User: The target is the nucleotidyltransferase domain-containing protein from Thiohalorhabdus denitrificans.

Target sequence: MVRTIASSPGQPIPERVQEVALLAAAAVREELGPGARVVWFGSWPRGQARPRSDLDLGVERDPAISPGELAKARERLEDLPTLYSVDLVDLGEAGPTLREEVEREGMAL

Starting binder: SYRGLSPALTEQEVEQLYSVIRQFKREGGVSEQQLAFLEDAYRRVLAAPFEDPAKRALAREVLDELGLLIERARAAMAQ

Expert: All structures and binding outcomes here are computed, not measured.

User: Tighter or looser binding with threonine in place of the binder's Ser31, glutamate in place of Leu58 and valine in place of Glu65?

Expert: Looser, as predicted, with no reliable pose. Of these, only Glu65, in the binder's third helix, steadily touches the target, forming a salt bridge with Arg16 and hydrogen bonds to Thr82 and the Leu83 backbone. Valine's side chain can make neither, a likely cost.

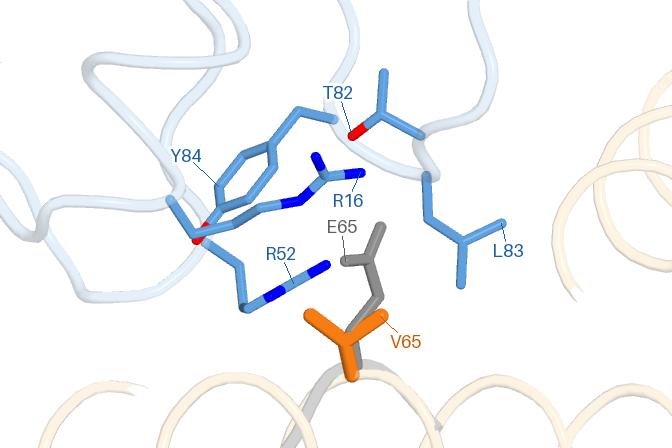
Valine in place of Glu65, overlaid on the earlier pose near target Arg16, Thr82 and Leu83, with the old side chain gray, the new orange and the target blue. Each close-up shows one of several predicted models, with close polar atoms joined by dashes; a bond that most other predictions lack is treated as absent in the text.

User: Where does a mutant with phenylalanine in place of Tyr2 and alanine in place of Ser6 land?

Expert: On par in the predictions, so the starting design stays. Either ring at loop position 2 rests against the target's Arg16, suggesting the hydroxyl is dispensable. Position 6 makes no steady contact either way.

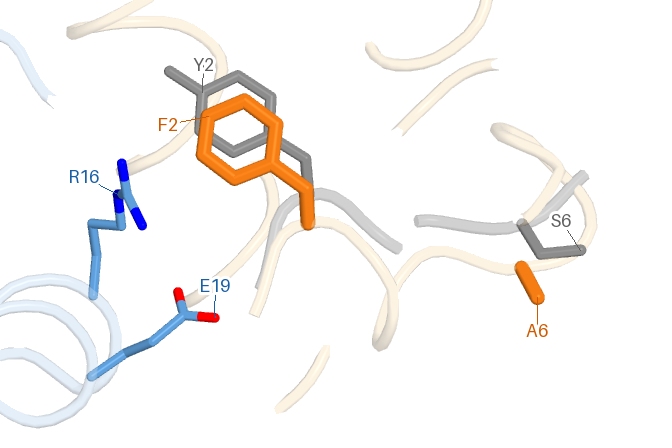
Phenylalanine in place of Tyr2 and alanine in place of Ser6, with target Arg16 and Glu19.

User: Is it neutral to put threonine in place of Ser1, methionine in place of Tyr18, valine in place of Ile21 and alanine in place of Arg26?

Expert: No, it's predicted to be detrimental, and the pose is uncertain. First-helix Tyr18 and Ile21 cover the target's Pro81, Arg26 pairs with its Asp79, and Ser1's backbone bonds to its Glu19. Less bulk and a missing charge could both matter.

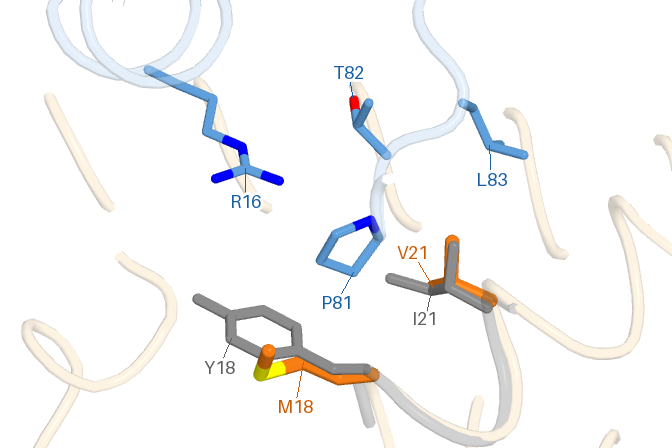
Valine in place of Ile21 and methionine in place of Tyr18, with target Pro81 and Thr82.

User: Tighter or looser with tryptophan in place of Tyr2 and arginine in place of Leu69?

Expert: Predicted looser, without a dependable placement. Third-helix Leu69 meets the target's Leu83, a greasy partner ill suited to a charge. The larger ring might also fit poorly against the target's Arg16.

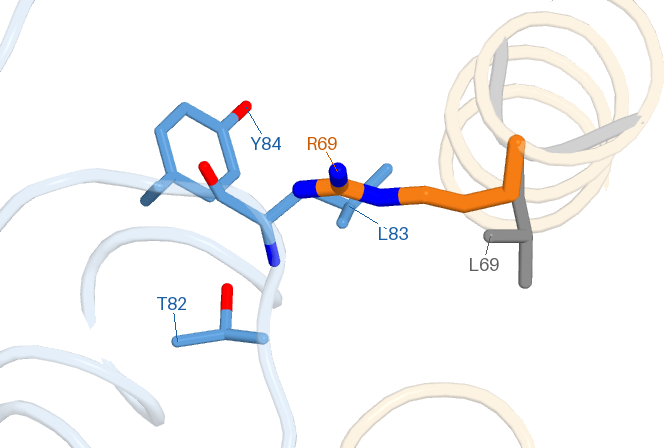
Arginine in place of Leu69, overlaid on the earlier pose near target Leu83.

User: How do histidine in place of Arg26, isoleucine in place of Leu68 and methionine in place of Leu69 compare with the best design so far?

Expert: They fall below it, with no clear pose predicted. Mostly uncharged histidine is a poor salt-bridge partner for the target's Asp79. Both leucines touch its Leu83, where shape may matter alongside hydrophobicity.

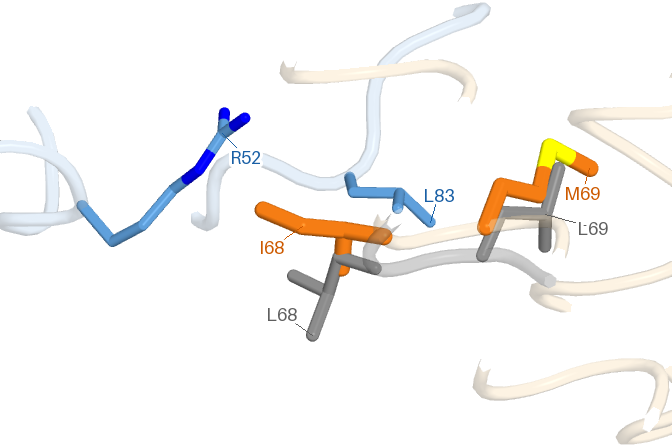
Isoleucine in place of Leu68 and methionine in place of Leu69, with target Arg52 and Leu83.

User: Is binding indifferent to leucine in place of Tyr18, valine in place of Ile21, isoleucine in place of Glu61 and lysine in place of Leu69?

Expert: No, it's expected to weaken, and the pose is unresolved. The original residues lie against the target's Pro81, Thr82, Arg16 and Leu83. With so much altered together, no single change can be blamed.

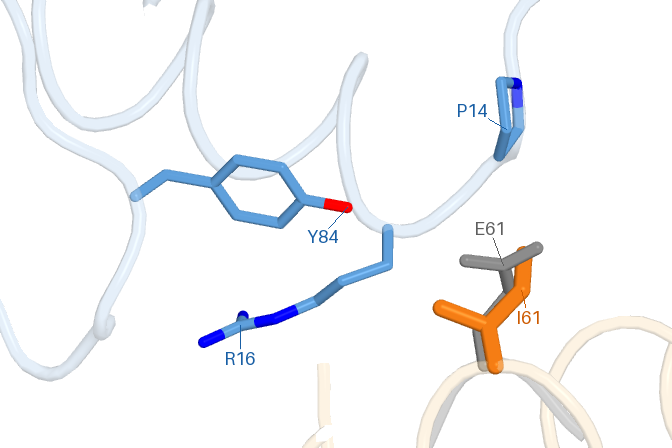
Isoleucine in place of Glu61, overlaid on the earlier pose near target Pro14 and Arg16.

User: Tighter or looser with phenylalanine in place of Tyr2, tryptophan in place of Glu65 and phenylalanine in place of Leu69?

Expert: Looser in the modelling, with no trustworthy pose. Phe2 is tolerated earlier, so suspicion falls on the other rings. They remove the charge facing the target's Arg16 and may crowd its Leu83.

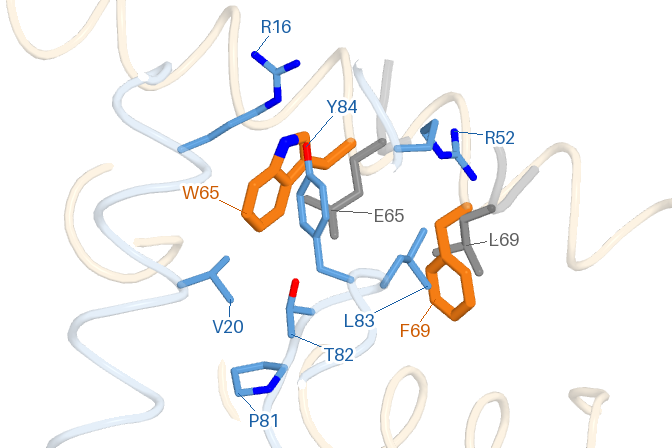
Tryptophan in place of Glu65 and phenylalanine in place of Leu69, with target Arg16, Thr82 and Leu83.

User: Where do leucine in place of Arg22 and glutamine in place of Glu61 leave the binder?

Expert: Below the best design so far, its predicted placement doubtful. First-helix Arg22 lies against the target's Pro81 and hydrogen-bonds to its Asp79 backbone, a bond leucine's side chain cannot make. Glutamine also removes a negative charge beside the target's Arg16.

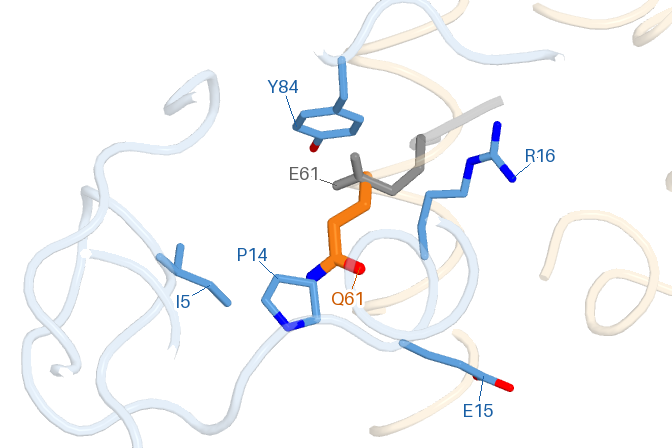
Glutamine in place of Glu61, with target Pro14, Glu15 and Arg16.

User: Is it neutral to have phenylalanine in place of Tyr2, tyrosine in place of Arg22, leucine in place of Lys25 and arginine in place of Glu65?

Expert: No, it's computed to be harmful, and no firm pose emerges. First-helix Lys25 donates hydrogen bonds to the target's backbone at Glu78, Leu80 and Thr82, which leucine cannot reproduce. Arg65 may also repel the target's Arg16.

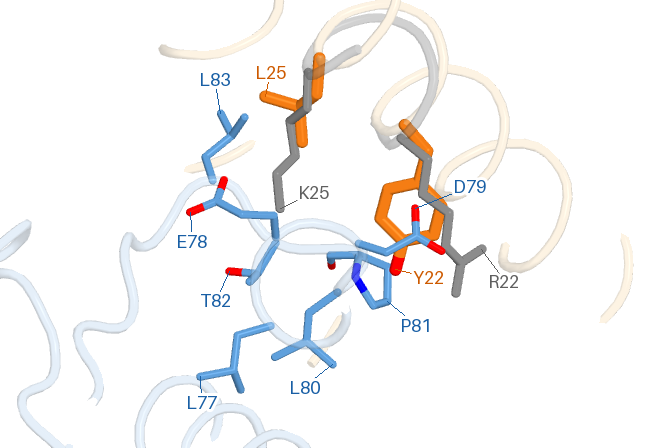
Leucine in place of Lys25 and tyrosine in place of Arg22, overlaid on the earlier pose near target Glu78 through Thr82.

User: Tighter or looser with phenylalanine in place of Tyr2, tyrosine in place of Leu17, arginine in place of Ala54 and arginine in place of Glu71?

Expert: Predicted tighter, making this the best design so far. Third-helix Arg54 reaches the target's Glu15 in a new salt bridge, a plausible but unisolated cause. Phe2 still meets the target's Arg16, while Tyr17 and Arg71 make no steady contact. The gain comes despite Glu65 losing touch with the target's Thr82 and Leu83.

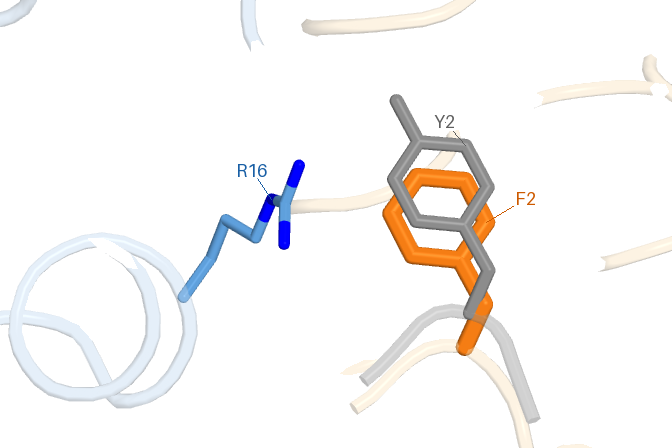
Phenylalanine in place of Tyr2, with target Arg16.

User: Where does that design land with alanine in place of Phe2, leucine in place of Ile21, isoleucine in place of Leu58 and serine in place of Glu61?

Expert: Lower, by prediction, and without a convincing pose. Glu61 now nestles against the target's Pro14 and Arg16, bonding to the Glu15 and Arg16 backbone. Serine is probably too short for that, and alanine removes the ring beside Arg16.

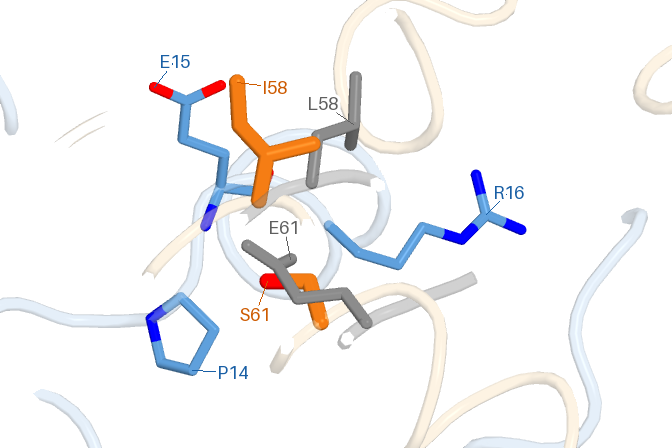
Serine in place of Glu61 and isoleucine in place of Leu58, with target Pro14, Glu15 and Arg16.

User: Are arginine in place of the binder's Asp52 and phenylalanine in place of Val62 neutral?

Expert: No, together they're predicted to be beneficial, and both carry forward. Neither loop position 52 nor third-helix position 62 steadily touches the target, before or after. Glu65 regains its hydrogen bond to the target's Thr82 and its contact with Leu83, so the effect may be indirect.

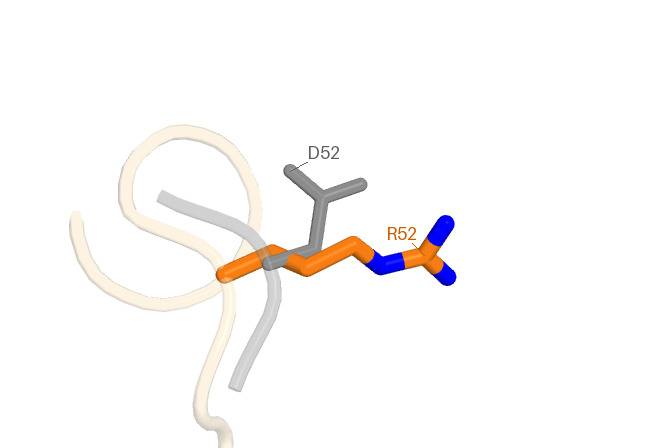
Arginine in place of the binder's Asp52, with no target residue near enough to draw.

User: Tighter or looser with threonine in place of Ile21, methionine in place of Arg22 and arginine in place of Glu65?

Expert: Far looser, the predictions say, with the pose in doubt. The changes shrink the cover over the target's Pro81, remove the donor to its Asp79 backbone and reverse the charge facing its Arg16. Any could contribute.

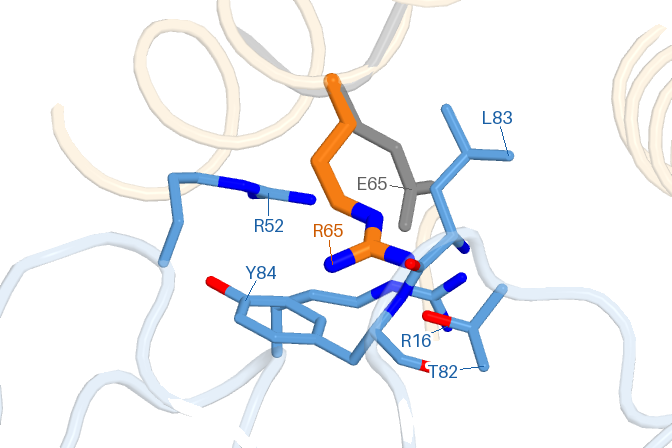
Arginine in place of Glu65, overlaid on the earlier pose near target Arg16, Thr82 and Leu83.

User: Where do alanine in place of Ser6, threonine in place of Lys55 and arginine in place of Ala57 land?

Expert: Above the best design so far in predicted binding, so all are kept. None of these positions steadily contacts the target. Glu61 gains a hydrogen bond to the target's Glu15 backbone, while Arg54 packs less against Glu15 and Glu65 loses its bond to Thr82. These mixed shifts don't clearly explain the gain.

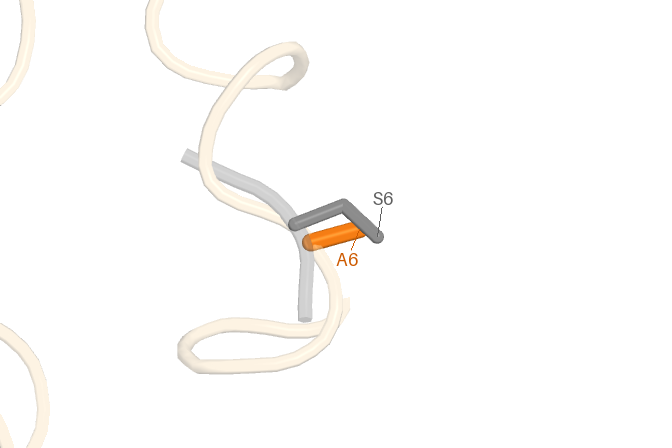
Alanine in place of Ser6, with no target residue near enough to draw.

User: Is it neutral to put isoleucine in place of Lys25 and proline in place of Glu65?

Expert: No, it's predicted to be very detrimental, with no credible pose. Isoleucine lacks the amine that bonds to the target's backbone. Proline cannot pair with the target's Arg16 and may distort the binder's helix.

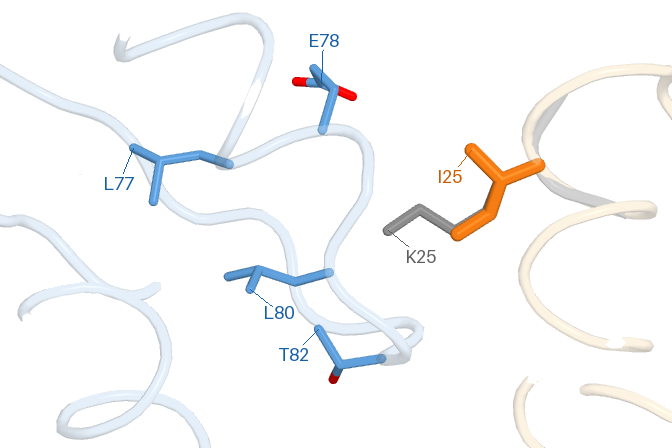
Isoleucine in place of Lys25, overlaid on the earlier pose near target Glu78, Leu80 and Thr82.

User: Tighter or looser with methionine in place of Arg22, tyrosine in place of Arg54, aspartate in place of Glu61 and tryptophan in place of Leu69?

Expert: Much looser as modelled, and the placement is unreliable. The arginines' links to the target's Asp79 and Glu15 are at stake. Aspartate may fall short of the backbone Glu61 reaches, and tryptophan may crowd the target's Leu83.

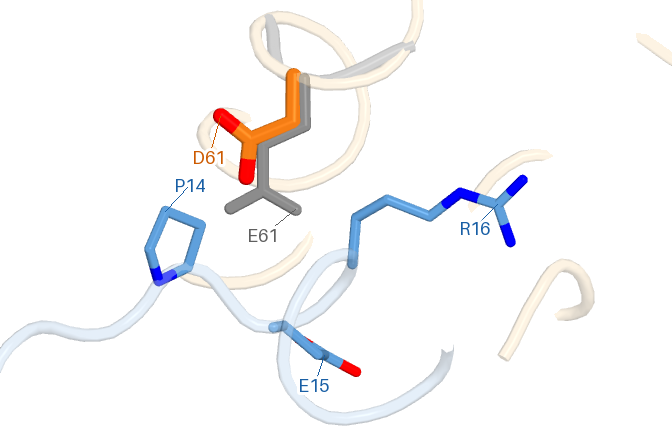
Aspartate in place of Glu61, overlaid on the earlier pose near target Pro14, Glu15 and Arg16.

User: Which design is best overall, and what does this target want?

Expert: The best carries Phe2, Ala6, Tyr17, Arg52, Arg54, Thr55, Arg57, Phe62 and Arg71. It is predicted to bind far better than the start, with a confidently modelled interface.

Final binder: SFRGLAPALTEQEVEQYYSVIRQFKREGGVSEQQLAFLEDAYRRVLAAPFERPRTRRLAREFLDELGLLIRRARAAMAQ

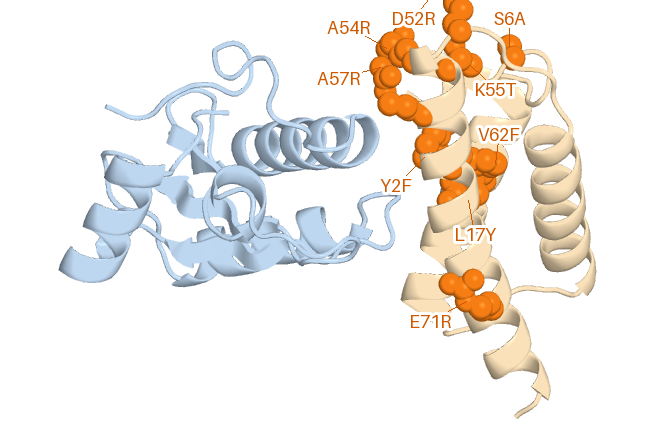
The final complex, with the target pale blue, the binder pale orange and changed side chains as orange spheres.

Around the target's Pro81, the predictions favor the binder's Tyr18 and Ile21 for packing, Arg22 and Lys25 as donors to exposed backbone, and Arg26 opposite Asp79. Against the target's Leu83, they favor leucines at 68 and 69. Near its Arg16, they favor an aromatic ring at binder position 2 and glutamates at 61 and 65, with Arg54 reaching the target's Glu15.

They disfavor removing those donors, shortening or neutralizing those glutamates, and putting charges or large rings at position 69, though these changes always come in groups. Every predicted gain leaves the starting contact residues intact, apart from Tyr2's hydroxyl, and changes positions outside the original interface.